# Shaping a nanobody around a helix phenylalanine

A phenylalanine on one of the target's helices lends an aromatic ring to a site otherwise built from aliphatic side chains, a second aromatic patch, backbone groups and scattered polar residues. The target is a bacterial DNA polymerase beta domain-containing protein, and the binder is a nanobody. Every structure and outcome here is a model's prediction, and experiments might disagree.

Target sequence: MKLEHYPSEKLKKEILASIAKHLSIENYRVFFFGSRVTGKNTERSDIDVGIEGPHAIPGHILMDIQDDLSELRMLYKIEVVDFAAVGEKFRSVVGSDREFITVH

Starting nanobody: EVQLVESGGGLVQTGGSLRLSCTASGSISRFYYMGWYRQVPGTQYELVAGIIGSRYTAYEDSVKGRFTISRDNAKNTLYLQMNSLKPEDTGMYYCAGYAYGLDGLSWGQGTQVTVSS

Structure prediction before any mutation:
């Protein structure tokens, strides 16, 4: 993933810590996707984070995760997406263009 | 609560074009996924096109190359451009999405598309 102004390993740790406050992260795959993974990004592009588990994440939990990530002290906007909710059709679209943060 | 409102449906001849619009009562940025669904009466809802963010799109096979989904957060609008319309595209078209803080899909009321031969 391309990240111009923030250490990527620090960001990965912060993302996992935020998710773990709300979910048992052993049951979920967490990954980057989007233009920063494909290399088609600009410096102003969002950071896209996917979460995929056995079931759709309750909406209030996903909102709490999104809110926590939006409070990180950086110039990037992080958008979190529940991939269990959006289903297999979108997994095939993003394909191998995912950079996993978790190794489950 | 968030309301989704569709517009742009109508009657069009085979080969014609329509552009559907969907607006939200709040900001569409609350939706991490949006899509267009259609139903012919007596059938199940069919995903026509979906979008994650502004770039990641998926299409039902029968509409690929003819329909384009797009999202403009600045205009608070989701679009479906429908080209080369066929009679089989006739149905009620719904805007729907997954939003932060809500469970399940949020649905609009639908807009009718009728394609005459």
């Amino acid at each position: 993933m391309k990240l111009e102004h923030y250490p990527s390993e620090k960001l990965k740790k912060e993302i996992l810590a935020s998710i773990a406050k709300h979910l048992s992260i052993e049951n979920y795959r967490v990954f980057f996707f989007g233009s920063r993974v494909t290399g088609k990004n600009t410096e102003r592009s969002d950071i896209d984070v996917g979460i995929e588990g056995p079931h759709a994440i309750p909406g209030h939990i996903l909102m709490d995760i999104q809110d926590d990530l939006s409070e990180l002290r950086m110039l990037y906007k992080i958008e979190v997406v529940d991939f269990a909710a959006v289903g297999e059709k979108f997994r095939s679209v993003v394909g191998s263009d995912r950079e996993f943060i978790t190794v489950h | 609560e968030v309301q989704l409102v569709e517009s742009g449906g109508g009657l069009v001849q085979t080969g014609g074009s329509l552009r559907l619009s969907c607006t939200a009562s709040g900001s569409i940025s609350r939706f991490y996924y949006m899509g267009w669904y259609r139903q012919v009466p007596g059938t199940q809802y069919e995903l026509v096109a979906g979008i994650i963010g502004s770039r990641y799109t998926a299409y039902e096979d029968s509409v690929k190359g003819r329909f384009t989904i797009s999202r403009d957060n600045a205009k608070n609008t989701l679009y479906l451009q429908m080209n080369s319309l066929k009679p089989e595209d006739t149905g009620m078209y719904y805007c729907a999405g997954y939003a932060y803080g809500l469970d399940g899909l949020s649905w609009g009321q639908g807009t009718q598309v009728t394609v005459s031969s």

That phenylalanine is the target's Phe90. Numbering is sequential along each chain, with no antibody scheme applied. Each round makes a swap in the best design so far and is judged against it.

## Round 1: p.Tyr32Leu

With p.Tyr32Leu in CDR1, predicted binding is greatly reduced. The binder's Tyr32 rests against the target's Leu62, Val81 and Asp82, whereas the leucine variant cannot be placed reliably. The broad ring may help seat the nanobody, but there are no trustworthy new contacts to compare.

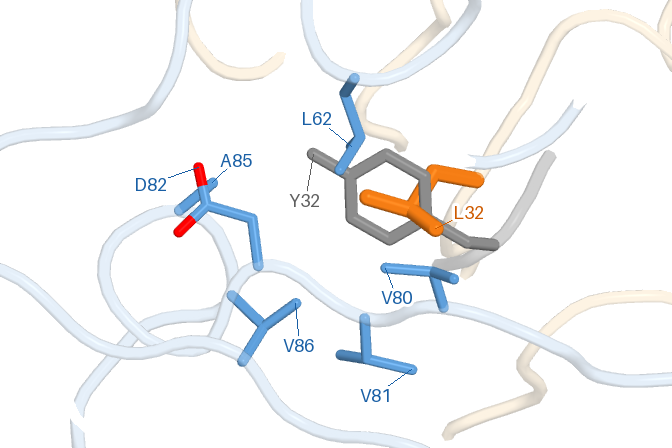
The p.Tyr32Leu swap near target Leu62, Val81 and Asp82, with the old side chain gray, the new one orange and target residues blue. Each close-up shows one of several predicted models, with close polar atoms joined by dashes; the description keeps to bonds found in a majority of the models.

## Round 2: p.Tyr56His

The CDR2 swap p.Tyr56His leaves predicted binding essentially unchanged. Tyrosine contacts the target's Phe33, Gly34 and Val94 and hydrogen bonds to the Gly34 backbone. Histidine still reaches Phe33 and Gly34, loses Val94 and bonds to target Asp48 instead. The position seems not to depend on a particular polar partner, and Tyr56 stays.

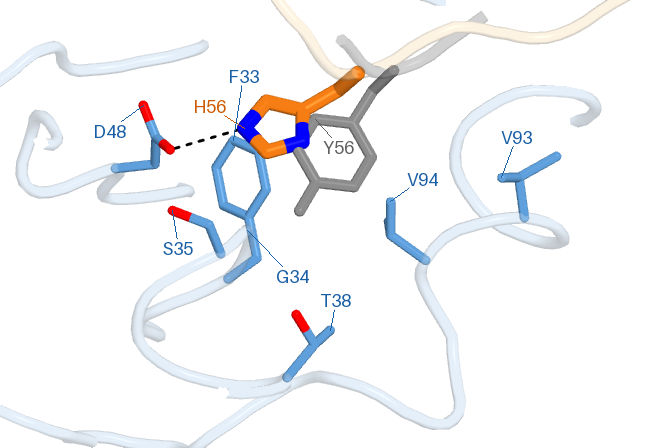
Position 56 in p.Tyr56His, beside target Phe33, Gly34, Asp48 and Val94.

## Round 3: p.Leu102Val

Predicted binding holds about level with p.Leu102Val in CDR3. Either side chain only grazes the target's Gly59, so shortening it probably costs little. Leucine is retained.

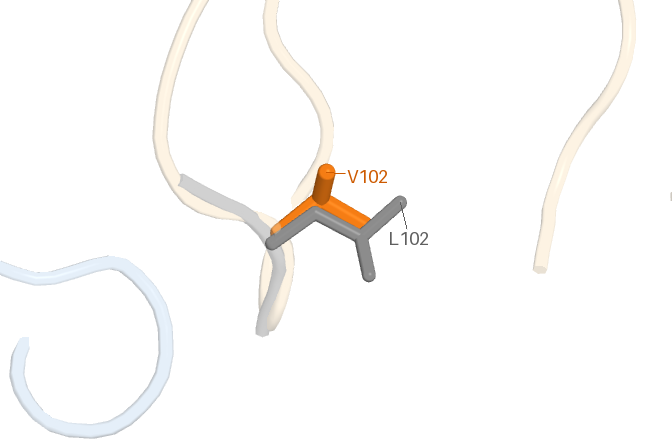
The p.Leu102Val swap, with no target residue near enough to draw.

## Round 4: p.Tyr100Ile

The modelled interface deteriorates sharply with p.Tyr100Ile in CDR3. Tyrosine lies against the target's Leu62, Met63, Gln66 and Val80, hydrogen bonding to Gln66 and the Val80 backbone. Isoleucine keeps only the packing with Leu62 and Met63. Shorter and wholly nonpolar, it appears to serve the greasy part of this site while leaving the polar part unmet.

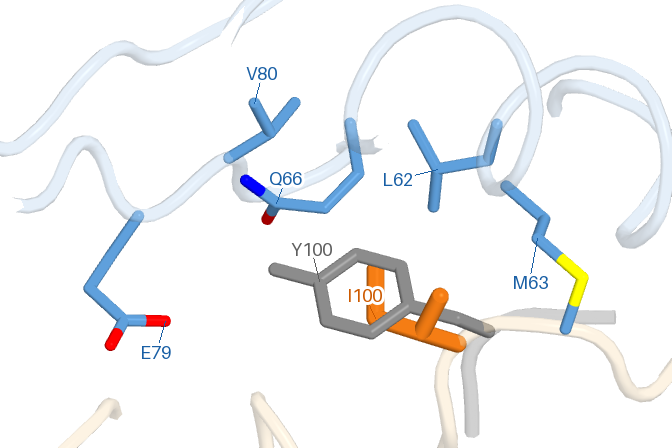
The p.Tyr100Ile swap among target Leu62, Met63, Gln66 and Val80.

## Round 5: p.Ile51Asp

After p.Ile51Asp in CDR2, the modelled interaction gets weaker. Both residues merely brush the target's Phe90, and the binder's Arg55 even gains packing and a salt bridge with target Asp48, so the contacts do not explain the loss. Position 51 usually points into a nanobody's core, where a charge could be disruptive.

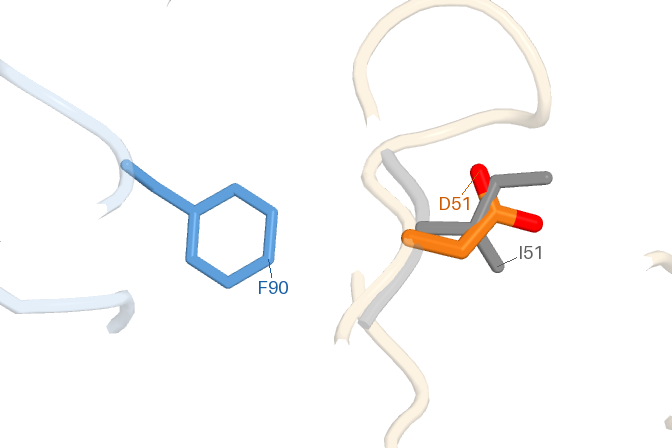
Position 51 in p.Ile51Asp, with target Phe90.

## Round 6: p.Arg55Lys

The CDR2 swap p.Arg55Lys makes no real difference to predicted binding. Arginine skims the target's Ser35 and Lys40, and lysine skims Ser35 and Asp48, while the binder's Tyr56 loses touch with target Val94. The charge is conserved and the position peripheral, which may explain the indifference. Arg55 remains.

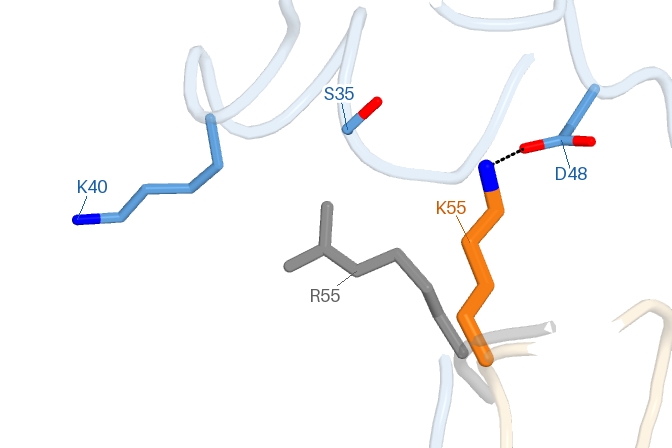
The p.Arg55Lys swap near target Ser35, Lys40 and Asp48.

## Round 7: p.Asp103Leu

With p.Asp103Leu in CDR3, the modelled interaction gets much weaker. Aspartate hydrogen bonds to the backbone of the target's Gly59, which leucine, lacking a polar side chain, only grazes. The binder's Tyr56 also loses its bond to target Gly34. A new salt bridge from binder Glu60 to target Lys89 does not make up the difference.

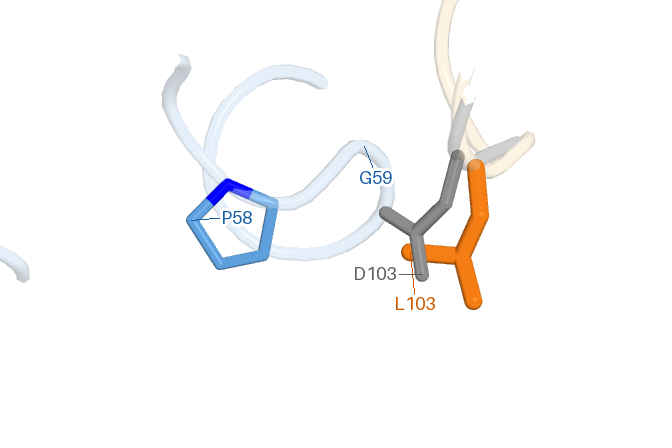
The p.Asp103Leu swap beside target Pro58 and Gly59.

## Round 8: p.Gly101Ser

Predicted binding is reduced by p.Gly101Ser in CDR3. The binder's glycine forms a backbone-to-backbone hydrogen bond with the target's Gly59. Serine loses it and makes only glancing contact with Gly59, His60 and Met63. Even a small side chain may keep the backbones from approaching closely.

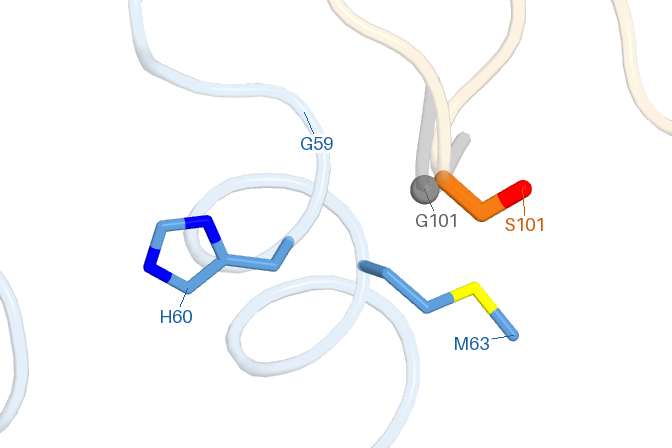
Position 101 in p.Gly101Ser, facing target Gly59, His60 and Met63.

## Round 9: p.Ala58Trp

With p.Ala58Trp in CDR2, predicted binding is improved. Alanine already touches the target's Lys89 and Phe90. Tryptophan keeps these contacts and extends to Val93, which the binder's Tyr56 now also meets. The large indole plausibly covers more of this helix face, where even lysine offers a nonpolar stem. This variant becomes the best design so far.

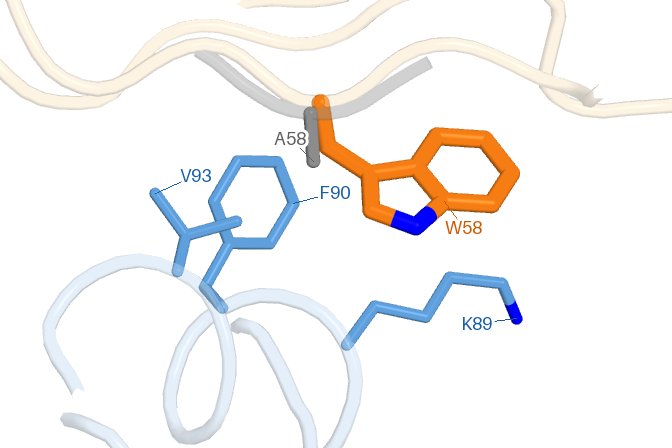
The p.Ala58Trp swap against target Lys89, Phe90 and Val93.

## Round 10: p.Tyr56Ile

The modelled interface improves with p.Tyr56Ile in CDR2. Tyrosine contacts the target's Phe33, Gly34, Val93 and Val94 and bonds to the Gly34 backbone. Isoleucine keeps Phe33, gives up the rest and picks up Phe90.

The contacts alone do not account for the gain, though a compact hydrocarbon may fit well between these phenylalanines. As with histidine in round 2, the Gly34 bond looks dispensable. The best design so far now carries Ile56 and Trp58.

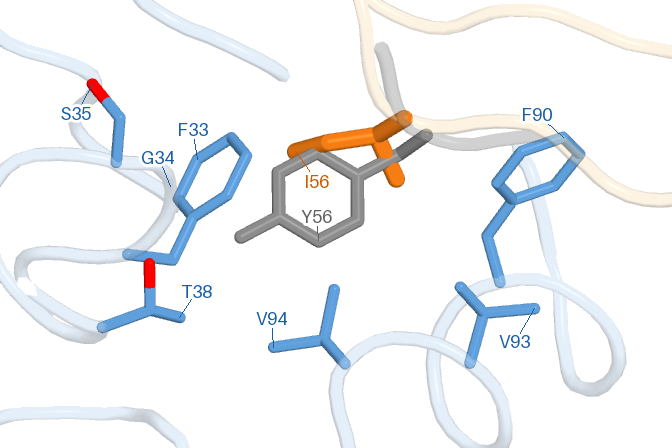
The p.Tyr56Ile swap near target Phe33, Gly34, Phe90, Val93 and Val94.

## Round 11: p.Gly50Trp

Predicted binding is heavily reduced by p.Gly50Trp in CDR2. Glycine hardly reaches the target's Phe90, while tryptophan presses on Phe90 and Val93. Its neighbours lose out, however: binder Tyr33 parts from target Phe90, binder Leu47 from target Lys89, and binder Ile52 from target Phe33. The ring seems to crowd an already occupied space.

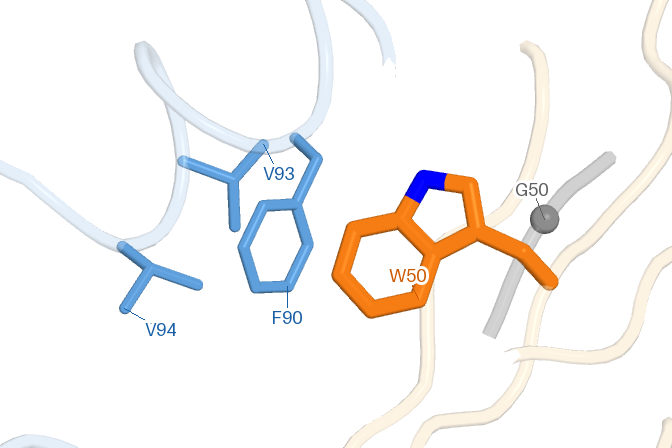
Position 50 in p.Gly50Trp, with target Phe90, Val93 and Val94.

## Round 12: p.Tyr32Leu

On the updated background, p.Tyr32Leu makes the modelled interaction far weaker. The CDR1 tyrosine now contacts the target's Val86 as well as Leu62, Val81 and Asp82. Leucine again yields no dependable binding arrangement, suggesting that the CDR2 gains cannot stand in for this ring.

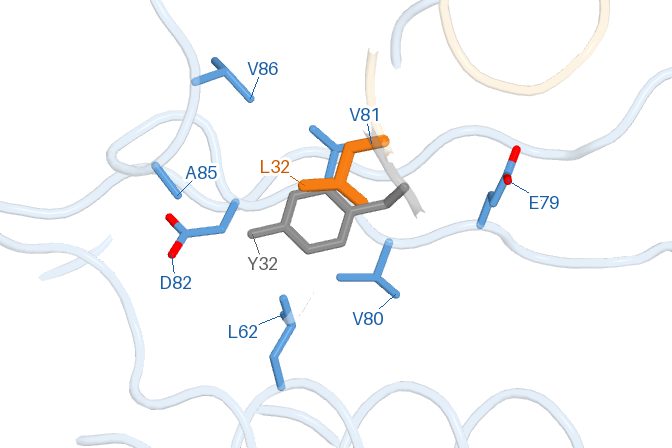
The p.Tyr32Leu swap near target Leu62, Val81, Asp82 and Val86.

## Round 13: p.Ile52Pro

The modelled interface deteriorates badly with p.Ile52Pro in CDR2. Isoleucine sits in a hydrophobic cluster of the target's Phe33, Val81, Val86 and Phe90. Proline retains only Phe90, and the binder's Ile56 loses its own contact with that ring. Proline probably underfills the cluster and may also distort the loop.

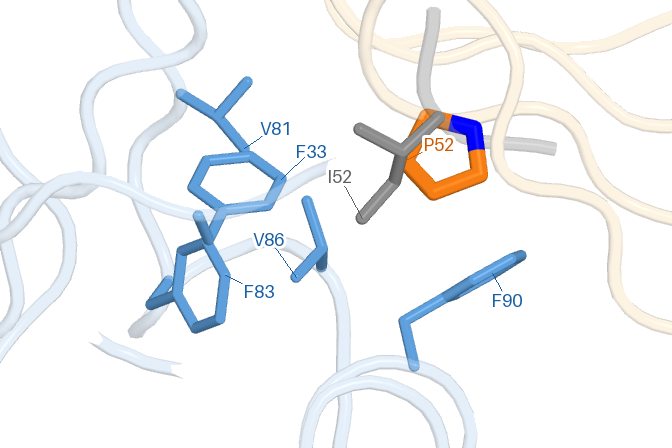
The p.Ile52Pro swap among target Phe33, Val81, Val86 and Phe90.

## Round 14: p.Tyr98Trp

With p.Tyr98Trp in CDR3, predicted binding is steeply reduced. Tyrosine leans on the target's Ala85 and Val86 and hydrogen bonds to the Ala85 backbone. Tryptophan still touches Ala85 but loses the bond and Val86. An aromatic ring alone appears insufficient without tyrosine's shape and hydroxyl.

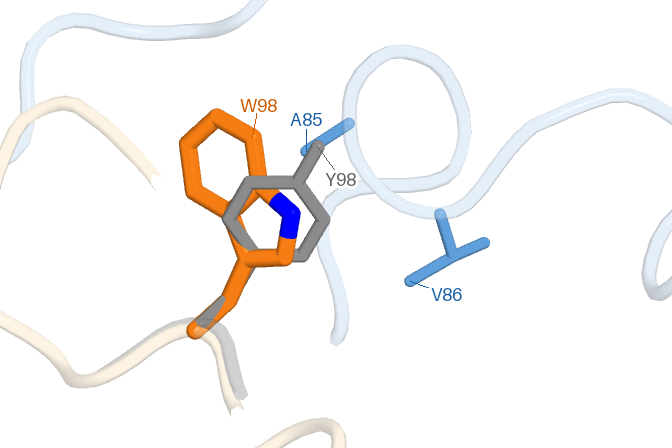
The p.Tyr98Trp swap beside target Ala85 and Val86.

## Round 15: p.Tyr98Glu

The modelled interaction gets weaker with p.Tyr98Glu, though less dramatically than with tryptophan. Tyrosine's packing and backbone bond give way to a faint touch on the target's Ala85, and binder Ile56 slips off target Phe90. A charged carboxylate normally cannot donate to a backbone carbonyl, and it is a poor match for alanine and valine side chains.

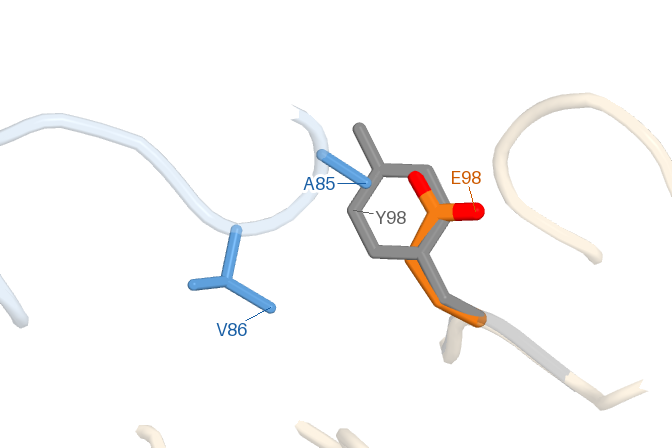
Position 98 in p.Tyr98Glu, with target Ala85 and Val86.

## Round 16: p.Tyr100His

Predicted binding is much reduced with p.Tyr100His in CDR3. Histidine preserves contact with the target's Leu62, Met63 and Gln66, plus the bond to the Val80 backbone, but loses the Gln66 bond and the packing on Val80. Binder Leu47 and Ile56 also come away from target Lys89 and Phe90, respectively. The smaller ring apparently cannot span the site.

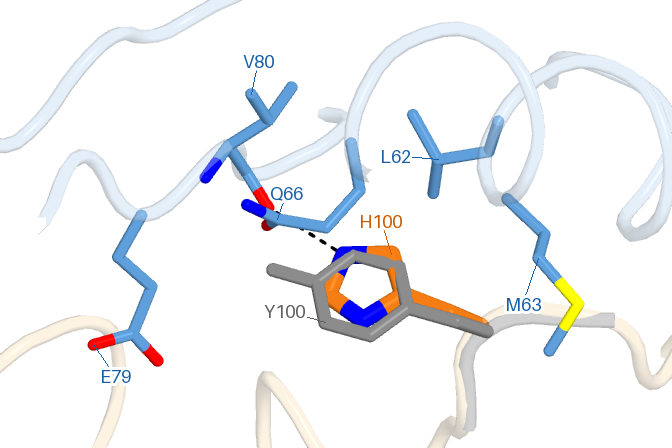
The p.Tyr100His swap among target Leu62, Met63, Gln66 and Val80.

## Round 17: p.Tyr100Gln

The modelled interface deteriorates severely with p.Tyr100Gln. Glutamine contacts the target's Leu62, Met63 and Gln66 and keeps the Gln66 bond, but no longer packs against or bonds to Val80. Taken with isoleucine and histidine, this suggests that the site needs tyrosine's bulk, reach and hydrogen bonding together.

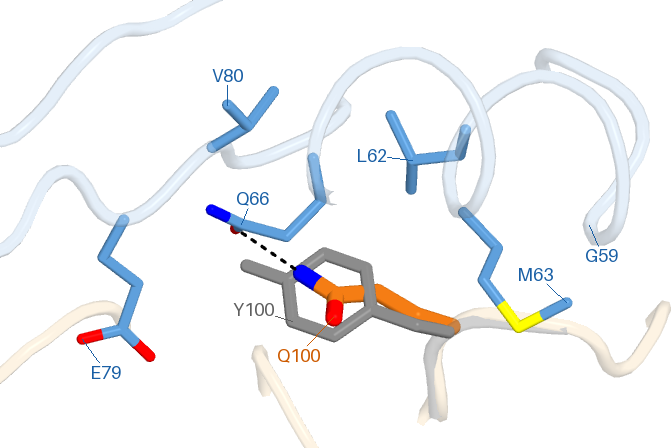
Position 100 in p.Tyr100Gln, near target Leu62, Met63, Gln66 and Val80.

## Round 18: p.Asp103Lys

With p.Asp103Lys in CDR3, the modelled interaction gets far weaker. Aspartate's bond to the backbone of target Gly59 disappears, and lysine finds no lasting partner. Neither it nor leucine can accept a hydrogen bond through its side chain, which may be what this spot requires.

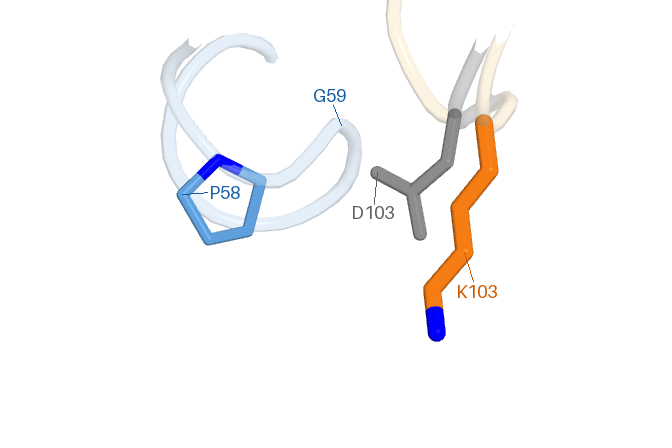
The p.Asp103Lys swap beside target Pro58 and Gly59.

## The resulting design

The best design overall carries p.Ala58Trp and p.Tyr56Ile. Its predicted binding is greatly improved over the starting nanobody, and its interface is modelled with confidence.

Final nanobody: EVQLVESGGGLVQTGGSLRLSCTASGSISRFYYMGWYRQVPGTQYELVAGIIGSRITWYEDSVKGRFTISRDNAKNTLYLQMNSLKPEDTGMYYCAGYAYGLDGLSWGQGTQVTVSS

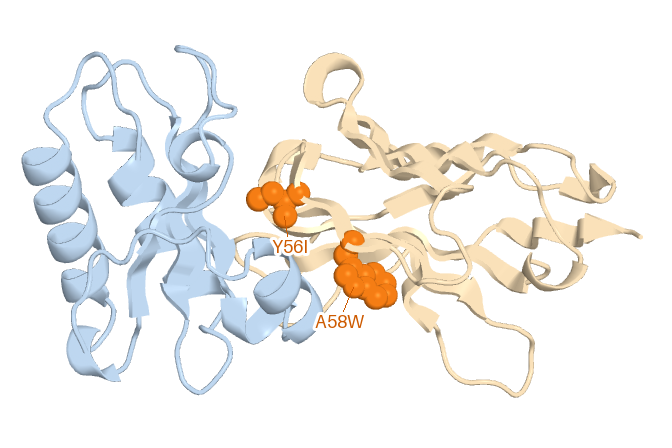
The whole final complex, with the target pale blue, the binder pale orange and the side chains that differ from the start as orange spheres.

## What this target wants from a binder

The predictions favor well-fitted hydrophobic cover around the target's Phe90. The binder's Tyr33, Ile52, Ile56 and Trp58 all meet that ring, with the isoleucines also reaching target Phe33, and Trp58 reaching Lys89 and Val93. Added bulk suits position 58, while a compact nonpolar side chain suits 56 when Trp58 is present.

Elsewhere, they favor tyrosine at binder positions 32, 98 and 100. Tyr32 covers the target's Leu62, Val81, Asp82 and Val86. Tyr98 combines packing with a backbone hydrogen bond at target Ala85, and Tyr100 stretches from target Leu62 and Met63 to polar partners at Gln66 and Val80. At the backbone of target Gly59, the preferred pairing is a glycine at binder position 101 and an aspartate acceptor at 103.

Binder positions 55 and 102 tolerate the conservative swaps tried. The models argue against bulk at 50, an acidic residue at 51, proline at 52, and giving up the backbone hydrogen bonds made by CDR3. A new salt bridge or contact is no guarantee of better predicted binding, especially when it displaces existing packing.